The starting design is a three-helix minibinder of 93 residues, lying mainly with helices 1 and 3 against the C-terminal part of its target, an antitoxin Xre/MbcA/ParS-like toxin-binding domain-containing protein from Azospirillum.

Target: MSWDDFDTKRRARKGAPSDEERRAAAEARANAEMARLCAAVFATGQGRELLVALRRRTKDRVLGPDASASALFHLEGQRQLVHAIETWTADGTRTDPSDLRAGLAGTD

Starting design: SEKDKEDAKRYHAQNMKLLEMASQLVVKHGLLGTPEDAEIAALSEEHYQIGAVIESDGDVTEEEWAELAKILKAAQKRVKKAAIRLLEAIDAQ

Here is the predicted structure of the unmutated complex.
Amino acid sequence: MSWDDFDTKRRARKGAPSDEERRAAAEARANAEMARLCAAVFATGQGRELLVALRRRTKDRVLGPDASASALFHLEGQRQLVHAIETWTADGTRTDPSDLRAGLAGTD
Amino acid sequence: SEKDKEDAKRYHAQNMKLLEMASQLVVKHGLLGTPEDAEIAALSEEHYQIGAVIESDGDVTEEEWAELAKILKAAQKRVKKAAIRLLEAIDAQ
Repeated sequence: MSWDDFDTKRRARKGAPSDEERRAAAEARANAEMARLCAAVFATGQGRELLVALRRRTKDRVLGPDASASALFHLEGQRQLVHAIETWTADGTRTDPSDLRAGLAGTD
Repeated sequence: SEKDKEDAKRYHAQNMKLLEMASQLVVKHGLLGTPEDAEIAALSEEHYQIGAVIESDGDVTEEEWAELAKILKAAQKRVKKAAIRLLEAIDAQ
């Protein structure tokens, strides 16, 4: 039995993807696209500065003892969005420490 | 001289490559706001400003090319040290 015959038979046995599988694949593609976009924007010199500013307004902000519960919930939503941007940026960045180490070895 | 111009452009390109990778790693590894980030950011800004001078090519005198080559060679030592410190900070996580 050829590899092509085996593969064809196995795909026929497994059937078409479910609606759940299609939705998961679409979500994975959307997340990958967000990661690429965030890396393109925020893993740059100017993007880094913007992300620092966003962190200062959200993740690094401490509300005073008189802050309302609604202010706290609003800020937490903002923190979560900035955290998602940081996570997407990290996921979309392909550079790793070994690339920088190689670059250091290649300088005059 | 033509050698000084070539040297300045070579050092600038090498330094920019290191700084771009370092900037990406700062964000990737969650090191925004650290001393390592601040050092990389300052060197990156300096090299963007130098890049604008290099791109003005015809307005750069031979004496200015010689001085740029010296500045960029000295800056490369600072860039390499900052990159090594960043790698050490990443390893410490």

Target residues are always marked as such; all others are the binder's. L18, M21, L25, A83 and L87 cover a largely nonpolar patch around target P97, L100 and L104, while R10, D37 and D91 form salt bridges with target D108, R48 and R101, respectively. All structures and binding changes here are computed, not measured.

Introduced into the binder, L87→W severely compromises predicted affinity. L87, in helix 3, nestles against target P97, L100 and R101, whereas the variant cannot be placed reliably. The indole is probably too bulky for this site.

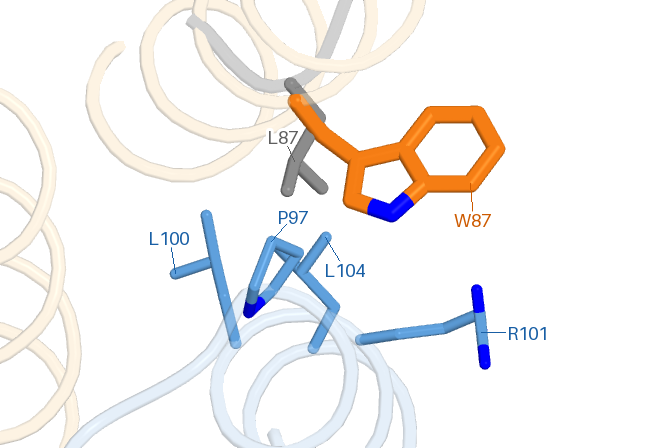
L87→W beside target P97, L100, R101 and L104, with the old side chain gray, the new one orange and target residues blue. Only one of the repeated predictions is pictured each time, with dashes for its possible hydrogen bonds; the text follows the consensus of the predictions, so the two can differ.

The binder carrying A83→R is predicted to underperform the starting design. A83, one turn earlier, touches target L100 and L104; with arginine, no dependable binding mode emerges. A charged group likely suits these leucines poorly.

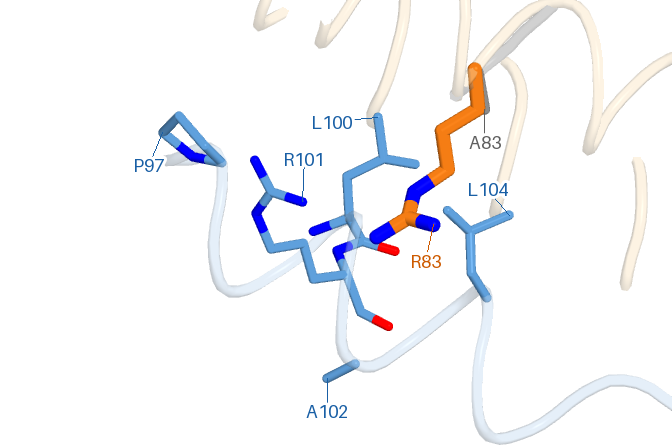
A83→R laid onto the earlier pose, near target P97, L100, R101 and L104.

The complex bearing Y11→G is predicted to be about as tight as the starting one. Neither residue at this helix 1 position holds steadily to the target, so the ring seems dispensable. The substitution is not kept.

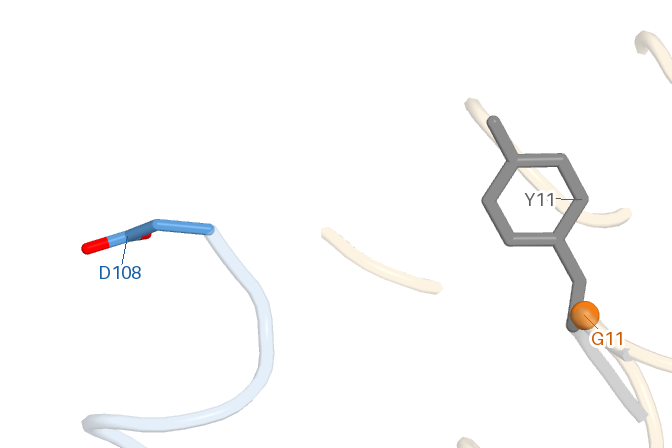
Y11→G with target D108.

Together, Q14→R and M21→H in helix 1 lower predicted affinity. Q14 only grazes target T107, but M21 lies against target T95, D99 and L100, and the variant's placement is uncertain. Losing methionine's flexible, nonpolar surface is a plausible cause, though neither substitution is tested alone.

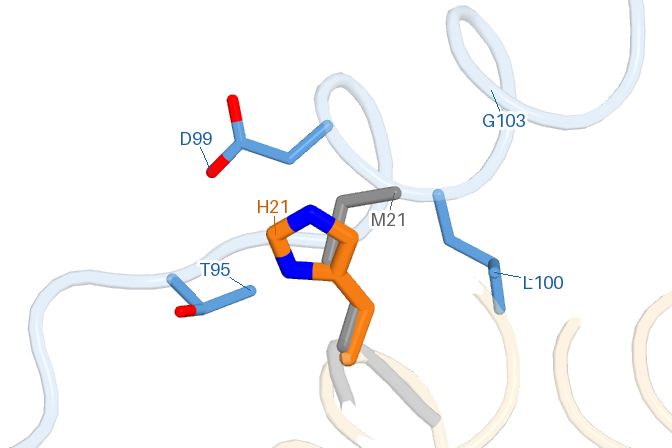
M21→H among target T95, D99, L100 and G103.

With Q24→T and L25→E, the binder matches the starting design in modelled binding. These helix 1 positions lose their hold on target T95, including Q24's hydrogen bond, though E25 still meets target L100. The binder shifts, bringing S23, E46 and Y48 against target R36, W3 and A28, which may compensate. The pair is set aside.

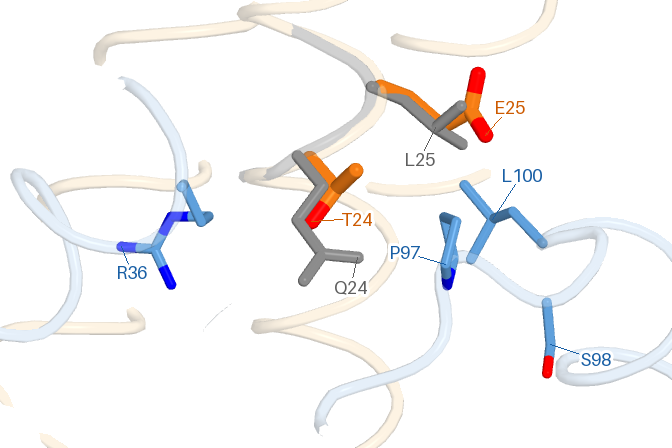
Q24→T and L25→E near target R36, P97 and L100, with the old binder laid onto the new pose.

The complex bearing K70→E is predicted to be tighter than the starting one. Position 70, in helix 3, has no lasting target contact either way, yet the binder resettles: V27 leaves target T89, and Q24 meets target G92 and hydrogen-bonds to the backbone of target D91. The charge reversal may act indirectly, favoring this placement. This becomes the best design so far.

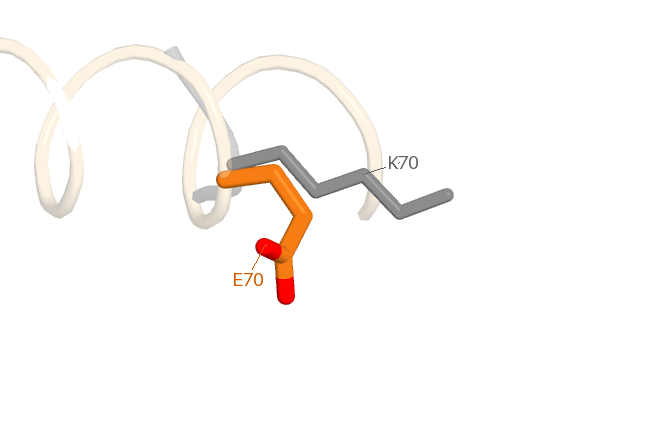
K70→E, with the old binder laid onto the new pose.

Added to that design, Q49→D and A52→E sharply reduce predicted affinity. In helix 2, Q49 hydrogen-bonds to target W3 and A52 fits against target E21 and A25; neither replacement stays in contact. Repulsion near target E21 could contribute, but so could losing Q49.

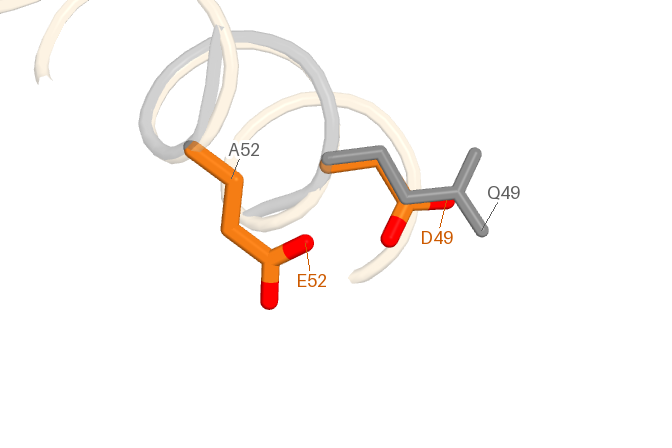
Q49→D and A52→E, with the old binder superposed on the new pose.

The binder carrying E63→S is expected to bind less well than the best design so far. E63, in helix 3, forms a salt bridge with target K9. Serine, short and neutral, finds no partner, suggesting that the charge pair helps hold this helix down.

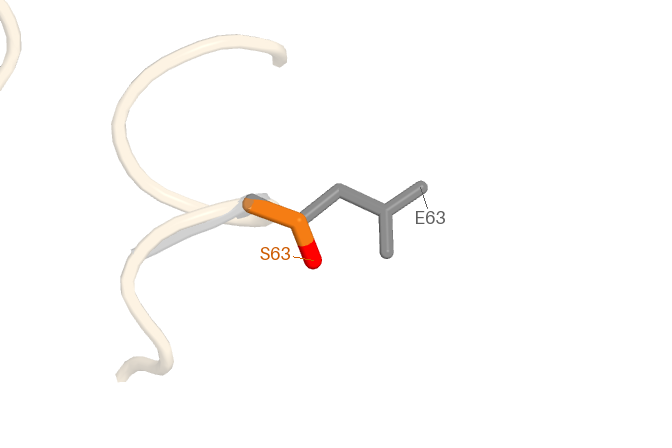
E63→S, with the old binder overlaid on the new pose.

With A52→G, the modelled complex is much looser. Alanine's contact with target E21 and A25 disappears, the binder shifts, and Q24 leaves target D91 and G92. In this background the methyl group may help seat helix 2, or glycine may make the helix too flexible.

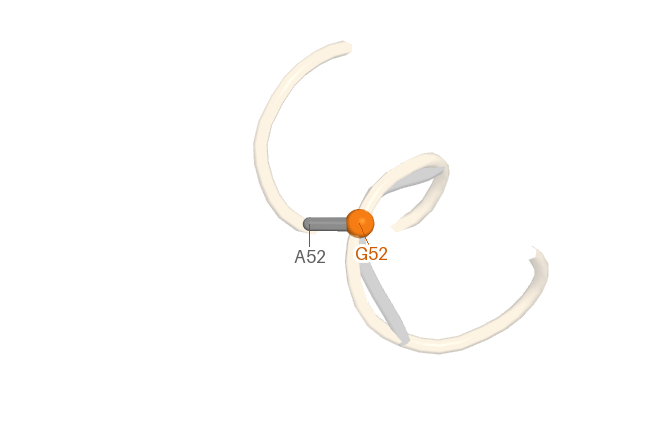
A52→G, with the old binder laid onto the new pose.

Introducing Q24→N and E46→V conserves predicted affinity. The shorter N24 still touches target G92 but loses the hydrogen bonds to target D91 and T95, while V46, in helix 2, rests on target W3 as glutamate does. Either those bonds are dispensable or valine offsets their loss. Neither substitution is kept.

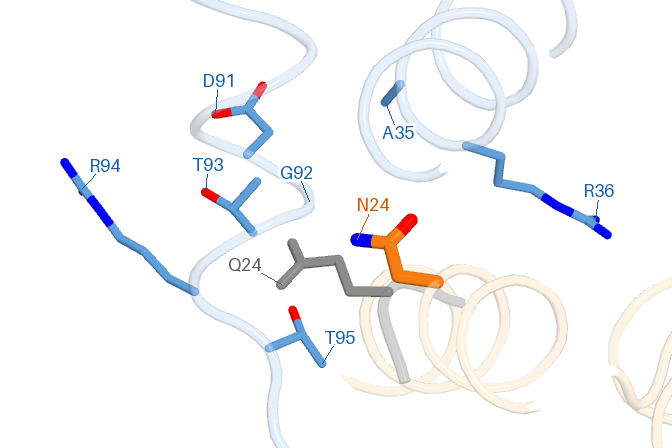
Q24→N near target R36, D91, G92 and T95.

The binder carrying A41→L is predicted to outperform the best design so far. A41, in helix 2, makes no stable contact, but leucine reaches target R36, probably covering the nonpolar stem of the arginine. L41 is carried forward with E70.

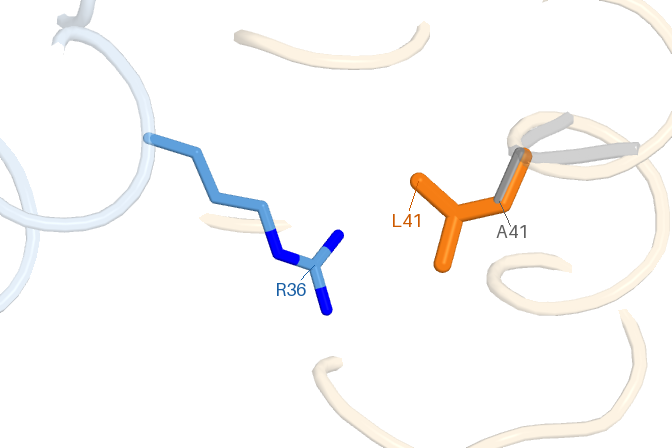
A41→L beside target R36.

The complex bearing S56→R is predicted to be far looser. S56, late in helix 2, hydrogen-bonds to target R10 and E21; arginine engages neither, and the binder moves. A long cationic side chain probably fits badly so close to target R10.

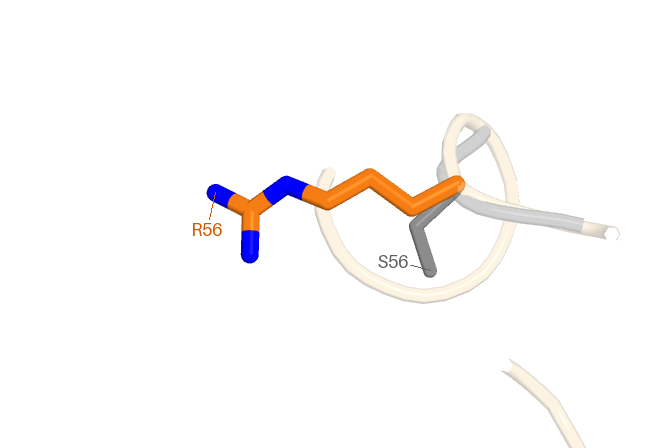
S56→R, with the old binder superposed on the new pose.

E67→Q greatly weakens computed affinity. E67, in helix 3, lies against target M1 and F6 and pairs with target K9, and glutamine keeps none of this. Since the side chains are nearly the same size, the charge is likely what matters.

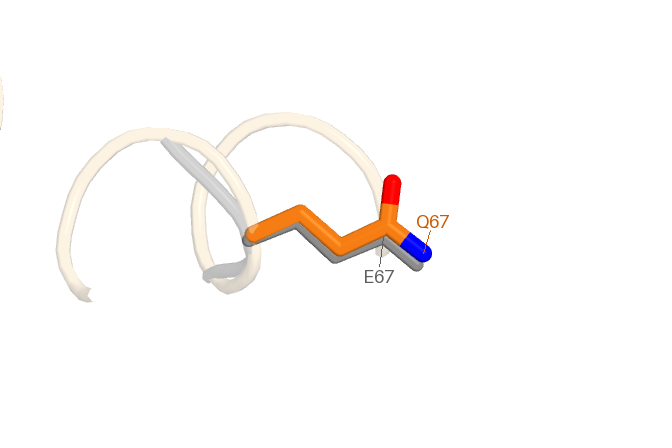
E67→Q, with the old binder overlaid on the new pose.

Carrying A83→M, the binder matches the best design so far in predicted binding. Methionine contacts target L100 and L104 just as alanine does. The site apparently accepts a longer nonpolar chain, which points to charge as arginine's earlier problem. A83 stays.

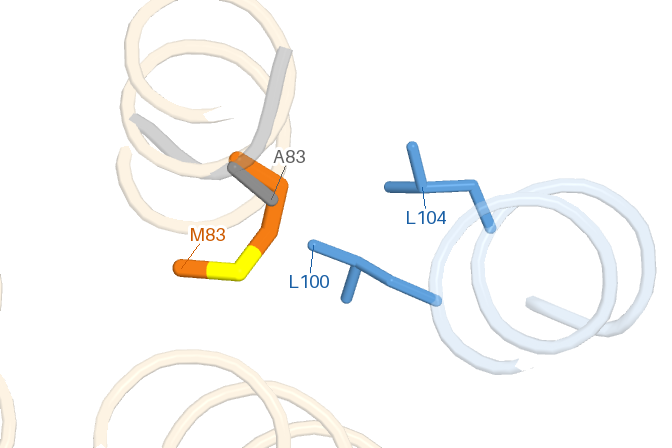
A83→M against target L100 and L104.

The complex bearing Y48→R and E67→R is expected to be looser. Y48, in helix 2, covers target A28 and R29, and E67 pairs with target K9; neither arginine holds a contact, and the binder shifts. Both put positive charge near basic target residues, so either could be responsible.

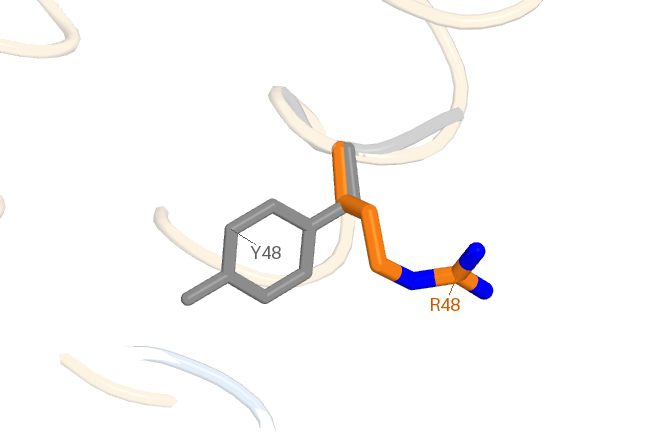
Y48→R, with the old binder laid onto the new pose.

Introduced together, A52→G and S56→A improve predicted affinity. G52 only skims the surface, and A56 gives up serine's hydrogen bonds while staying against target E21. Nearby, Y48, V53 and E55 gain contacts with target A32, E21 and A24, suggesting that helix 2 settles closer. A52→G alone is strongly unfavorable in the earlier background, so its effect seems to depend on A56, L41 or both. Both substitutions are carried forward.

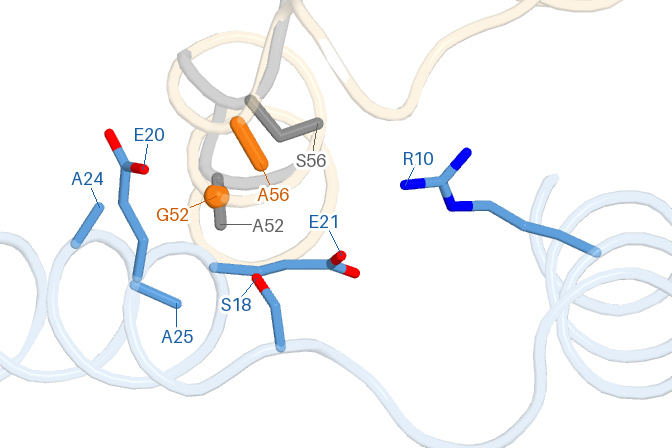
A52→G and S56→A near target R10, E21, A24 and A25.

The binder carrying G52→H and E55→F falls far below the best design so far in modelled binding. H52 presses on target E21 and A25, while F55 loses glutamate's contact with target A24. Although D57 gains salt bridges to target R10 and K14, V53 and A56 lift off target E21. Histidine may prop the helix away, but its effect is not isolated.

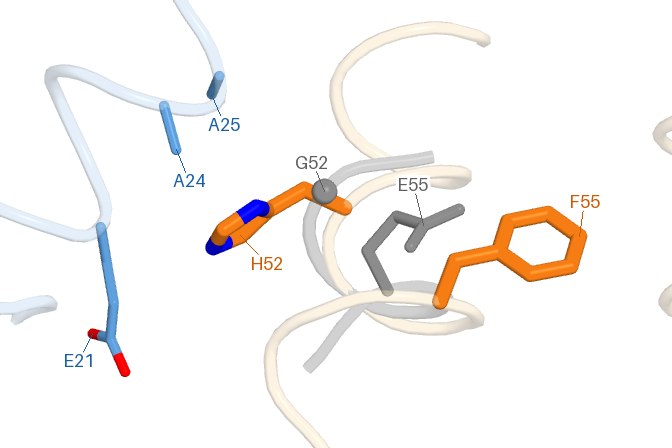
G52→H and E55→F with target E21, A24 and A25.

With E67→Q in this newer background, the predicted complex is again much looser. Contacts with target M1, F6 and K9 vanish and the binder shifts, so the added helix 2 packing apparently cannot replace this carboxylate.

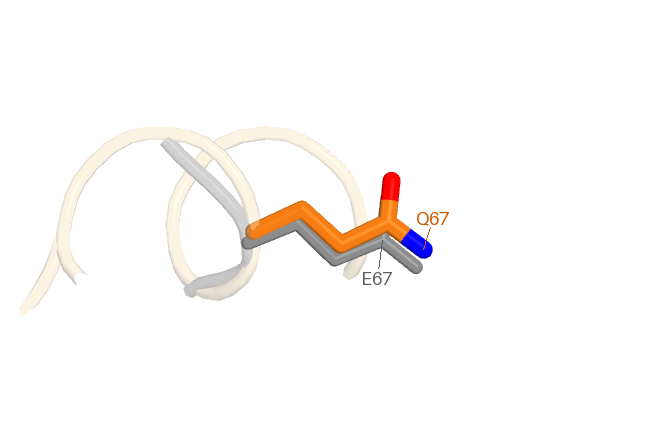
E67→Q, with the old binder superposed on the new pose.

E55→K leaves predicted affinity about the same. Lysine lies against target A24 as glutamate does, suggesting that this helix 2 contact relies on the aliphatic stem they share rather than on charge. E55 is retained.

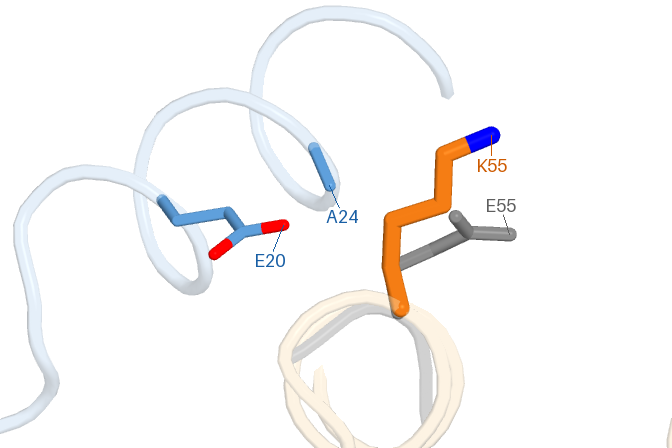
E55→K beside target E20 and A24.

The best design overall carries A41→L, A52→G, S56→A and K70→E. It is predicted to bind far better than the starting design, through a confidently modelled interface.

Final design: SEKDKEDAKRYHAQNMKLLEMASQLVVKHGLLGTPEDAEILALSEEHYQIGGVIEADGDVTEEEWAELAEILKAAQKRVKKAAIRLLEAIDAQ

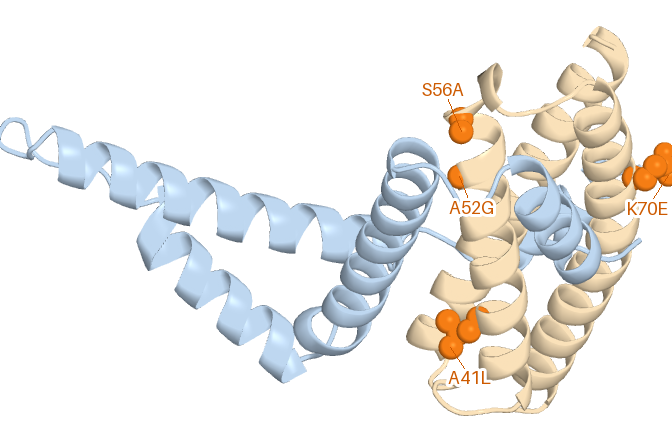
The final complex, with the target pale blue, the binder pale orange and side chains that differ from the start as orange spheres.

The predictions favor a binder that engages both ends of the target's sequence. Toward the C-terminus, L18, M21, L25, A83 and L87 supply nonpolar cover around target P97, L100 and L104, flanked by salt bridges from K28, K80 and D91. Leucine is preferred to tryptophan at 87, and alanine or methionine to arginine at 83. Q24 hydrogen-bonds to the target backbone nearby, though variants that replace it alongside a second residue fare about as well.

Toward the N-terminus, the predictions favor acidic side chains at 63 and especially 67, facing target K9, and glutamate over lysine at 70, despite no direct contact. Q49, I50, V53, L68 and I71 gather around target W3 and F6. Helix 2 does best with leucine at 41 reaching target R36, Y48 left in place, and the small pair G52 and A56 facing the target helix around E21 and A25. The changes to avoid are removing the acids opposite target K9, placing bulky or charged side chains at 52 or 56, and using glycine at 52 without the substitutions that accompany it here.